Researcher: The target is a JAB domain-containing protein from Archaea, with this sequence: MRLNEFIDSVNAAANKFFLRVEILAKTENAVKIRINLSGNIFLQFYYNQESNTSNYVLVGWNRRLYGRDSVGGRWHRHPADNPDEHDTSKDGKREVSPDEFLEEALHVLKAQWK

The starting antibody Fv, numbered sequentially along each chain, is: VH: EVQLVESGGGLVQPGGSLRLSCVASGFTSDFSQTNWVRQAPGKGLEWLSYITLFDFVKYYADSVKGRFTISRDNAKNSMYLQMNSLRAEDTAVYYCVRRSRHPISPKSLKMDSSWGQGTLVTVSS VL: DIVMTQSPLSLPVTPGEPASISCRSSQSLLYSGFNYLDWYLQKPGQSPQLLIYLASNRYSGVPDRFSGSGSGTDFTLKISRVEAEDVGVYYCMQGSSSHTFGQGTRLEIK

In silico complex, binder last:
């Protein structure tokens, strides 16, 4: 995926929910994007198009609450009930889009909030 | 087409409380933005508050922060504004507003916007 | 806080003539390729209605004589030929993270 296509996909996902993206850093090949949900909770998307490296995280109270990572195209999940775990099951290894990650993260928050 | 009906307005003393309700007919979703907007007699519009994103993201204008609380119950297609510590300057018509955004492409979206007819709140001693 | 300033505040127009309303924000409304600026019309005795969203997109059912333009801090609503039904108060609104209206522009037929 090209870097600009990635940025556009995060933007589209955020706009669906009336959220604004903040680009924290951008280079020729990489970008870090943040979506603030509340004073203590945010989403963050990192993508490097050259290395095909992705890091998607839900952070709350300075802790990772949920995540999905890719290094060299190999995915794993940091599940909500044990965020320090590397979930490499079939579902944990599944590639996810920014829109899919956003929806997963919001459901994690909804489940914990209730 | 979503239709919105506000209720709960009326006359109240300064320092008092009111709870406004808004009922939506038609489909609503957790992803829509629920809003309250007011207009004092003869004055402009003021966006007071919104709630979106499974109710995790809330905003309040400085004029009402700490006194007003927005909430909603999507199972009942209902939206609420709890107003406490009311002041004479809170006298206004209050509108509920529902907004939705539908991405067509990464750089294009369609927006839906529905407004209720408003409910009058009068704060007077 | 983002301050929204409209000009003019009162706009008498002869039917059939063009009208133009300016809206200026104290901070840029351009974020990641979108300008978070909407235009509303409140006709006499009615609730406000959306005309233009994200600076330049006409809302469903809005006549094509209405157009929005601008980027960053300066925005314009244009009506190519004013009709009697266009009477009312026009508001710009910034919707980046907070939501703030301009003061309003009263359009009247003279």
């Amino acid at each position: 995926m090209r870097l600009n296509e990635f940025i556009d996909s995060v933007n589209a996902a955020a706009n669906k929910f009336f959220l604004r993206v903040e680009i924290l850093a951008k280079t020729e090949n990489a970008v870090k994007i943040r979506i603030n949900l509340s004073g203590n909770i945010f989403l963050q998307f990192y993508y490097n198009q050259e290395s095909n490296t992705s890091n998607y995280v839900l952070v709350g109270w300075n802790r990772r609450l949920y995540g999905r990572d890719s290094v060299g195209g190999r995915w794993h999940r940091h599940p909500a009930d044990n965020p320090d775990e590397h979930d490499t099951s079939k579902d944990g290894k599944r590639e996810v889009s920014p829109d899919e990650f956003l929806e997963e993260a919001l459901h994690v928050l909804k489940a914990q909030w209730k | 087409e979503v239709q919105l009906v506000e209720s709960g307005g009326g006359l109240v003393q300064p320092g008092g409380s009111l709870r406004l309700s808004c009922v939506a007919s038609g489909f609503t979703s957790d992803f829509s933005q629920t809003n309250w907007v007011r207009q004092a007699p003869g004055k402009g519009l003021e966006w007071l508050s919104y709630i979106t994103l499974f109710d995790f993201v809330k905003y309040y204008a400085d004029s009402v922060k700490g006194r007003f609380t927005i909430s909603r119950d999507n199972a009942k297609n209902s939206m609420y504004l709890q107003m406490n510590s009311l002041r004479a300057e809170d006298t206004a018509v209050y509108y509920c507003v529902r907004r939705s955004r539908h991405p067509i492409s990464p750089k294009s979206l369609k927006m839906d916007s529905s407004w209720g007819q408003g409910t009058l709140v009068t704060v007077s001693s | 806080d983002i301050v929204m300033t409209q000009s003019p505040l009162s706009l008498p127009v002869t039917p059939g003539e063009p009208a133009s309303i300016s809206c200026r924000s104290s901070q840029s409304l351009l974020y990641s390729g979108f300008n978070y600026l909407d235009w509303y019309l409140q006709k006499p005795g009615q609730s406000p209605q959306l005309l233009i969203y994200l600076a330049s997109n006409r809302y469903s059912g809005v006549p094509d004589r209405f157009s929005g333009s601008g980027s960053g801090t300066d925005f314009t609503l244009k009506i190519s030929r004013v009709e009697a039904e266009d009477v009312g108060v026009y508001y710009c609104m910034q919707g980046s993270s907070s939501h703030t209206f301009g003061q309003g522009t009263r359009l009247e037929i003279k």

Modeller: Every structure here, and every gain, loss or lack of change in binding, is computed rather than measured.

Researcher: In CDR-H3, heavy-chain R101 packs against target N15 and F18, and heavy-chain L109 against N15. How would you characterise R101K/L109M?

Modeller: Predicted binding is impaired, and the starting design stays. The mutant has no reliable docked position, so contacts cannot explain the loss. Lysine keeps the charge but lacks arginine's flat guanidinium group, which may matter, though either substitution could be responsible.

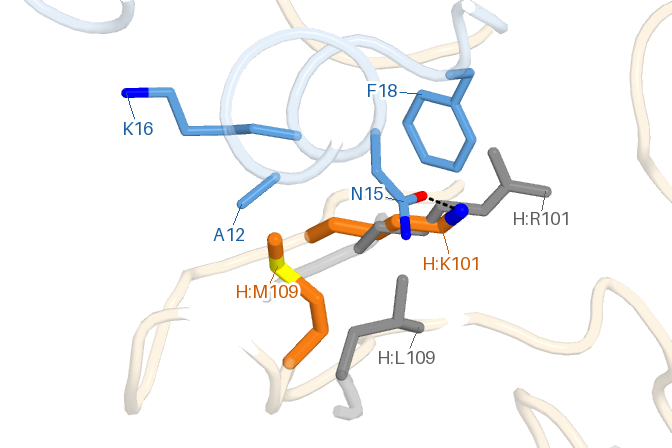
Heavy-chain R101K/L109M beside target A12, N15, K16 and F18, with old side chains gray, new ones orange and target residues blue. In every panel, a dashed line is a polar contact in that particular model; the text goes by what most predictions agree on, which may be fewer bonds.

Researcher: Heavy-chain F31 touches target F17, heavy-chain R99 touches F18, and light-chain Y31 packs against and hydrogen-bonds to R20. Which way does heavy-chain F31L/R99Q with light-chain Y31I shift affinity?

Modeller: Downward, by prediction, so it is dropped. All three keep their neighbours, but isoleucine has no hydroxyl to bond with target R20. Losing aromatic and guanidinium surfaces against the target's phenylalanines may also contribute.

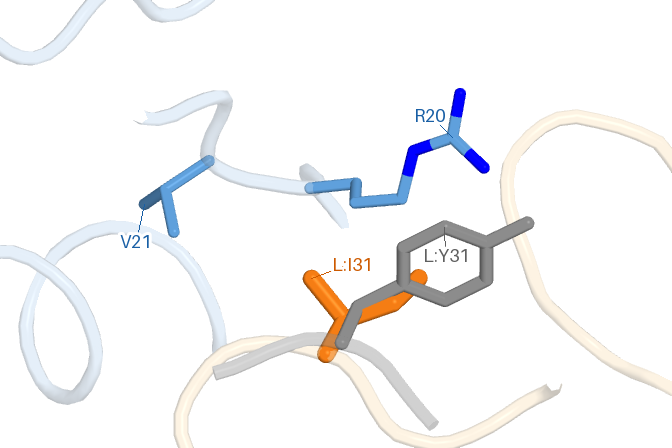
Light-chain Y31I beside target R20 and V21.

Researcher: Heavy-chain P103 in CDR-H3 rests on target K16, and light-chain S96 in CDR-L3 grazes R20. Is binding preserved with heavy-chain P103I and light-chain S96A?

Modeller: Preserved and improved in the prediction, making this the best design so far. The isoleucine reaches target A12, K16 and D99, and the alanine's backbone hydrogen-bonds to R20. Heavy-chain F31 adds target L106 and H107, and heavy-chain R101 bonds to the N15 backbone, although heavy-chain V57 leaves target L37. The larger side chain plausibly fills spare room, but neither substitution is isolated.

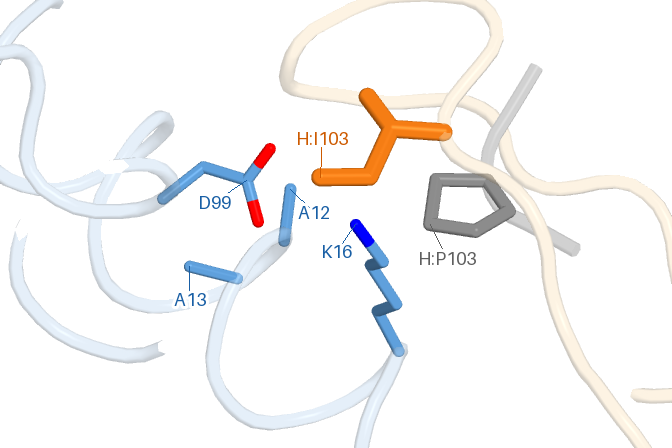
Heavy-chain P103I beside target A12, A13, K16 and D99.

Researcher: Heavy-chain F31 now touches target F17, L106 and H107, and heavy-chain I103 touches A12, K16 and D99. What is the outcome of F31L/I103V?

Modeller: Modelled binding weakens, so neither is kept. The leucine holds only target F17, the valine misses D99, and heavy-chain R101 loses its packing on N15. Both smaller side chains seem too short to span their patches.

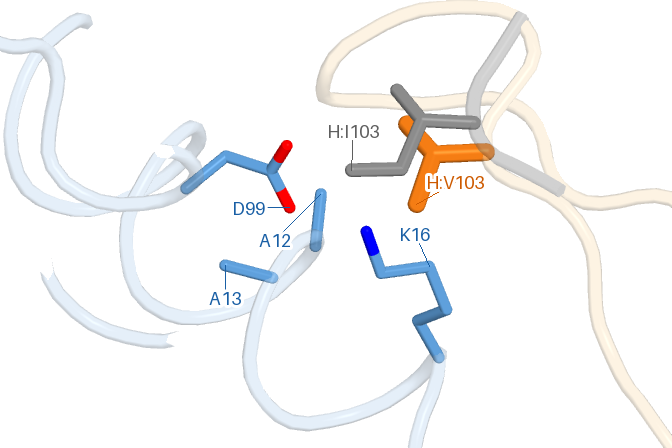
Heavy-chain I103V beside target A12, A13, K16 and D99.

Researcher: Heavy-chain F56 in CDR-H2 lies against target W113, while heavy-chain M111 in CDR-H3 makes no lasting target contact. Where does F56L/M111E move affinity?

Modeller: Upward; predicted affinity rises, and this becomes the best design so far. The leucine touches both target L37 and W113, and W113 gains packing from heavy-chain F54 and a hydrogen bond from heavy-chain D55. A smaller hydrophobic group may let the loop settle around the tryptophan. The glutamate makes no steady contact either, so its part is unclear.

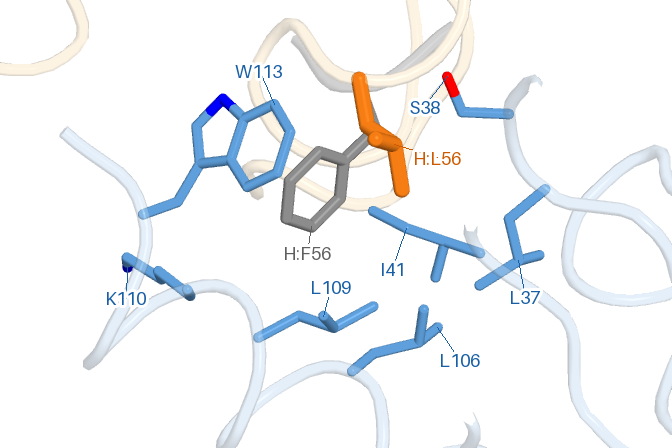
Heavy-chain F56L beside target L37, S38, I41, L106, L109, K110 and W113.

Researcher: Heavy-chain R101 hydrogen-bonds to target N15 and its backbone, and packs against K16 and F18. Heavy-chain L109 touches N15 and K16. Does binding survive R101H/L109Y?

Modeller: It is predicted to fall sharply, so both are discarded. Histidine keeps the backbone bond but loses the other bond to target N15, and tyrosine loses K16. Farther off, heavy-chain F54 and D55 release target W113. Two rigid rings may fit poorly where flexible side chains lay, disturbing the wider interface.

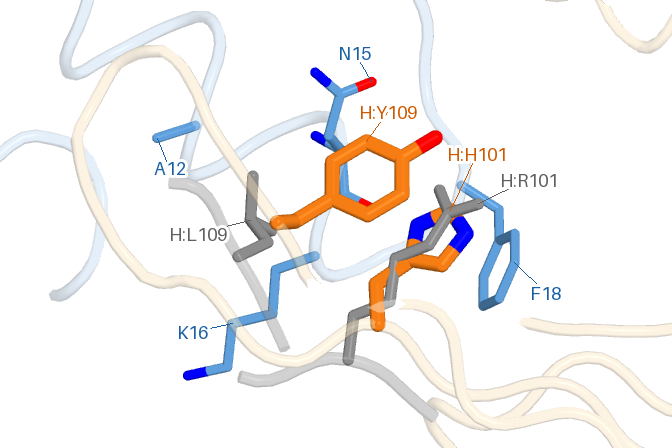
Heavy-chain R101H/L109Y beside target A12, N15, K16 and F18.

Researcher: On the heavy chain, L53 touches target F17, L19 and L106; F54 touches target L109, K110 and W113; and R99 touches F18. How does L53M/F54T/R99Y fare?

Modeller: Computed binding is impaired, and it is set aside. Methionine moves to target L37, L106 and L109, and tyrosine stays on F18, but threonine only brushes K110. The heavy-chain D55 bond to target W113 also goes. Removing the phenylalanine's broad hydrophobic surface is a likely cause, though it is not tested alone.

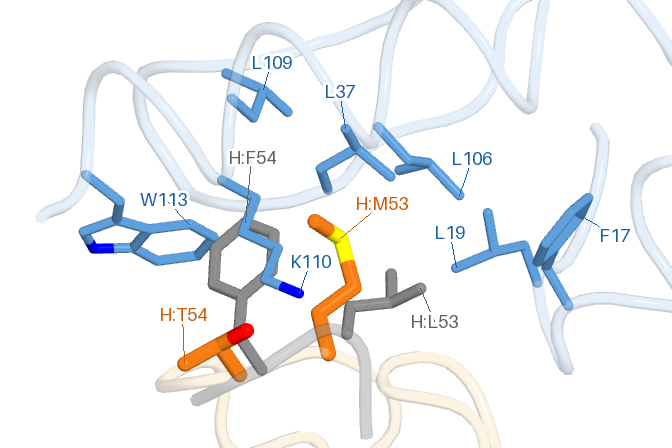
Heavy-chain L53M/F54T beside target F17, L19, L37, L106, L109, K110 and W113.

Researcher: Take heavy-chain L53 again, on target F17, L19 and L106, and light-chain Y31, which now only packs against R20. Which direction for heavy-chain L53I with light-chain Y31I?

Modeller: Neither; predicted affinity is about the same, and the best design so far stands. Both isoleucines keep the old contacts, although light-chain S32 stops packing on target N11. With no tyrosine hydrogen bond left to lose, an aliphatic group appears sufficient beside target R20.

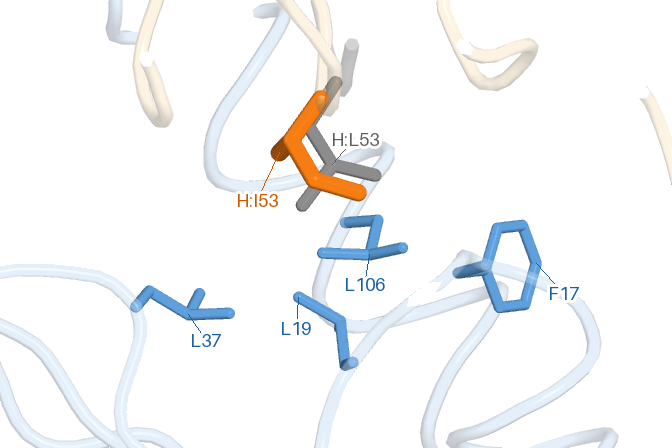
Heavy-chain L53I beside target F17, L19, L37 and L106.

Researcher: That leaves heavy-chain L53 on its hydrophobic patch, and the light-chain A96 backbone bonded to target R20. Is binding preserved with heavy-chain L53N and light-chain A96R?

Modeller: Essentially preserved, as modelled, so there is no gain to keep. Asparagine trades the packing for a hydrogen bond to the target F17 backbone, which may compensate. Arginine retains the backbone bond while bringing a like charge near target R20, with no evident net penalty. Heavy-chain L56 gains target L109, while heavy-chain D55 loses its bond to W113.

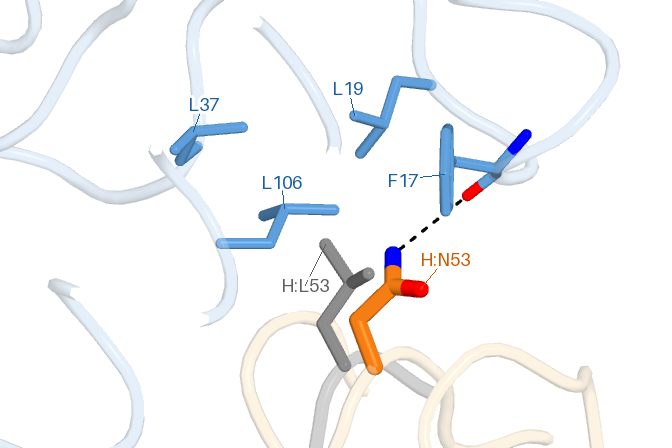
Heavy-chain L53N beside target F17, L19, L37 and L106.

Researcher: Heavy-chain R101 bonds to target N15 and lies on K16 and F18, and heavy-chain P106 in CDR-H3 touches target D8. How would you describe R101I/P106K?

Modeller: Predicted binding is severely impaired, and the pair is dropped. Isoleucine packs against target N15, K16 and F18, but its side chain cannot hydrogen-bond. Lysine reaches target E5, D8 and S9, without rescuing the mutant. The lost bonds to N15 probably matter, and replacing proline may also loosen the loop.

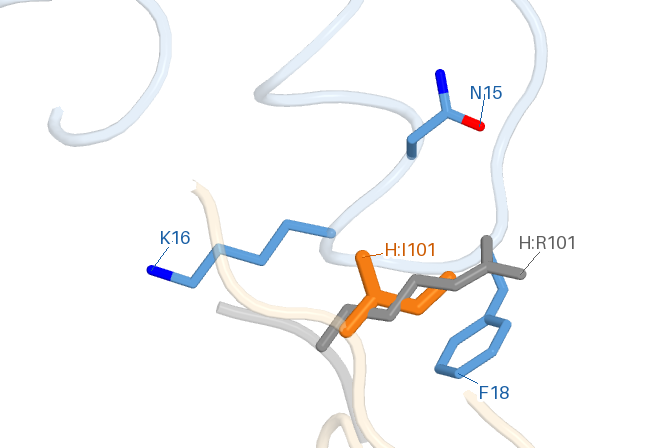
Heavy-chain R101I beside target N15, K16 and F18.

Researcher: With heavy-chain R101 still on target N15, K16 and F18, and heavy-chain F31 on F17, L106 and H107, which way does F31L/R101T go?

Modeller: Steeply downward in predicted affinity, so it is not kept. No dependable binding arrangement emerges, leaving no contacts to interpret. Threonine is polar but probably too short to replace arginine. Lysine, histidine, isoleucine and threonine here all accompany losses, although always alongside another substitution.

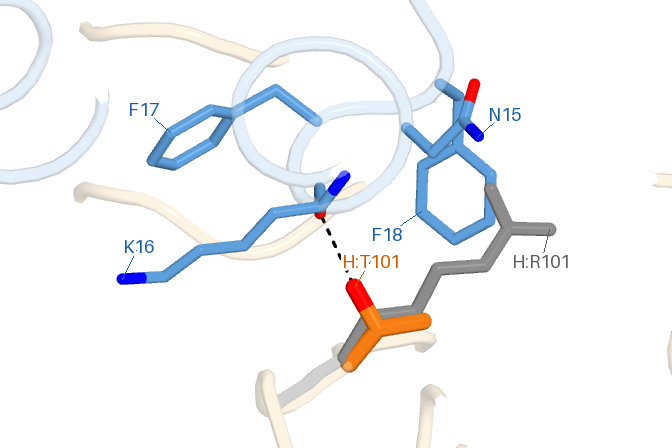
Heavy-chain R101T beside target N15, K16, F17 and F18.

Researcher: Heavy-chain D30 in CDR-H1 forms a salt bridge with target K110, and heavy-chain L56 touches L37 and W113. Does D30R/L56E retain binding?

Modeller: No, predicted binding is reduced, and both old residues stay. Arginine replaces the salt bridge with a like charge near target K110. Glutamate keeps W113 but loses L37, and heavy-chain F31 slips off target H107. Repulsion and a charge on a hydrophobic patch could each contribute.

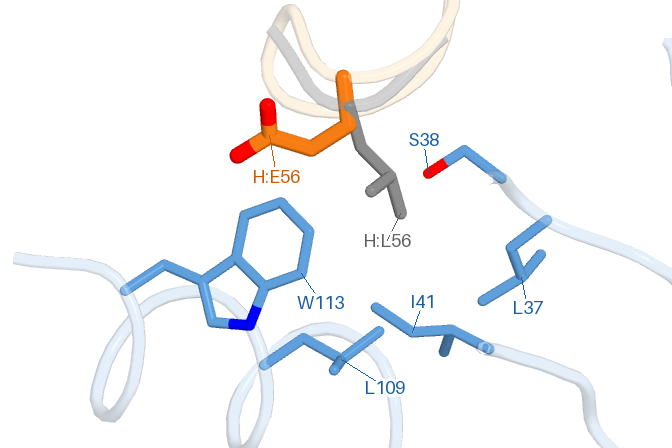
Heavy-chain L56E beside target L37, S38, I41, L109 and W113.

Researcher: Heavy-chain D55 hydrogen-bonds to target W113, and the light-chain A96 backbone to R20. What is the effect of heavy-chain D55S with light-chain A96L?

Modeller: Computed binding is about unchanged, so neither is carried forward. Both bonds disappear, with serine only skimming target W113 and leucine skimming R20. These bonds appear dispensable, perhaps because water can satisfy the same groups.

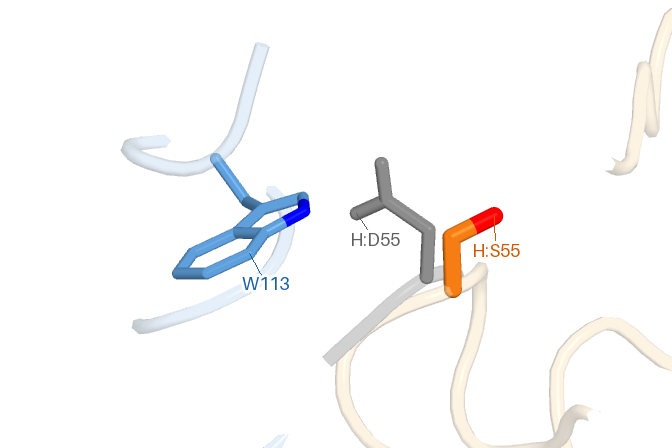
Heavy-chain D55S beside target W113.

Researcher: Heavy-chain T52 in CDR-H2 grazes target F17, and heavy-chain S100 in CDR-H3 grazes F18. Light-chain Y36 in CDR-L1 packs against and hydrogen-bonds to N15. Which way does heavy-chain T52L/S100E with light-chain Y36Q shift affinity?

Modeller: Upward, by prediction, giving a new best design so far. Leucine packs against target F18, glutamate still makes little contact, and glutamine keeps a bond to N15. Light-chain S32 moves from target N11 to bond with N15 and the V21 backbone, and heavy-chain L53 regains target L37. Better cover of F18 and a resettled CDR-L1 may both help, but the substitutions cannot be credited separately.

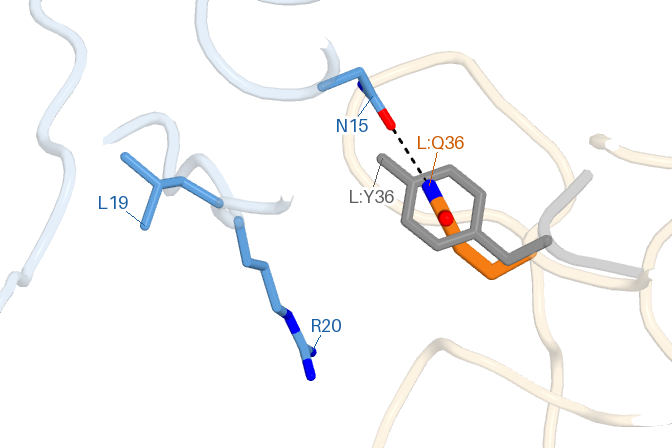
Light-chain Y36Q beside target N15, L19 and R20.

Researcher: Which design is best overall?

Modeller: That one, combining heavy-chain T52L/F56L/S100E/P103I/M111E with light-chain Y36Q/S96A. It is predicted to bind far better than the start, with a confidently modelled interface. Its sequence is: VH: EVQLVESGGGLVQPGGSLRLSCVASGFTSDFSQTNWVRQAPGKGLEWLSYILLFDLVKYYADSVKGRFTISRDNAKNSMYLQMNSLRAEDTAVYYCVRRERHIISPKSLKEDSSWGQGTLVTVSS VL: DIVMTQSPLSLPVTPGEPASISCRSSQSLLYSGFNQLDWYLQKPGQSPQLLIYLASNRYSGVPDRFSGSGSGTDFTLKISRVEAEDVGVYYCMQGASSHTFGQGTRLEIK

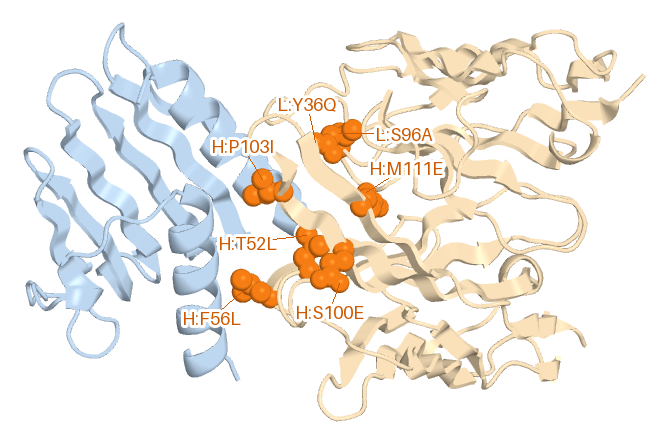
The final complex, with the target pale blue, the binder pale orange and side chains that differ from the start as orange spheres.

Researcher: What does this target want from a binder?

Modeller: The predictions favor hydrogen bonds to target N15, from arginine at heavy-chain 101 and from CDR-L1, surrounded by hydrophobic packing. On the heavy chain, that means phenylalanine at 31 across target F17, L106 and H107, leucine at 52 on target F18, and isoleucine at 103 reaching target A12, K16 and D99. Phenylalanine at 54 and leucine at 56 cover target W113, while aspartate at 30 pairs with target K110.

Heavy-chain 53 and 55 and light-chain 31 and 96 appear more tolerant. The predictions argue against replacing heavy-chain R101, shrinking heavy-chain 31, 54 or 103, charging heavy-chain 56, or facing target K110 with a positive charge. Every mutant combines substitutions, so each of these preferences is an inference.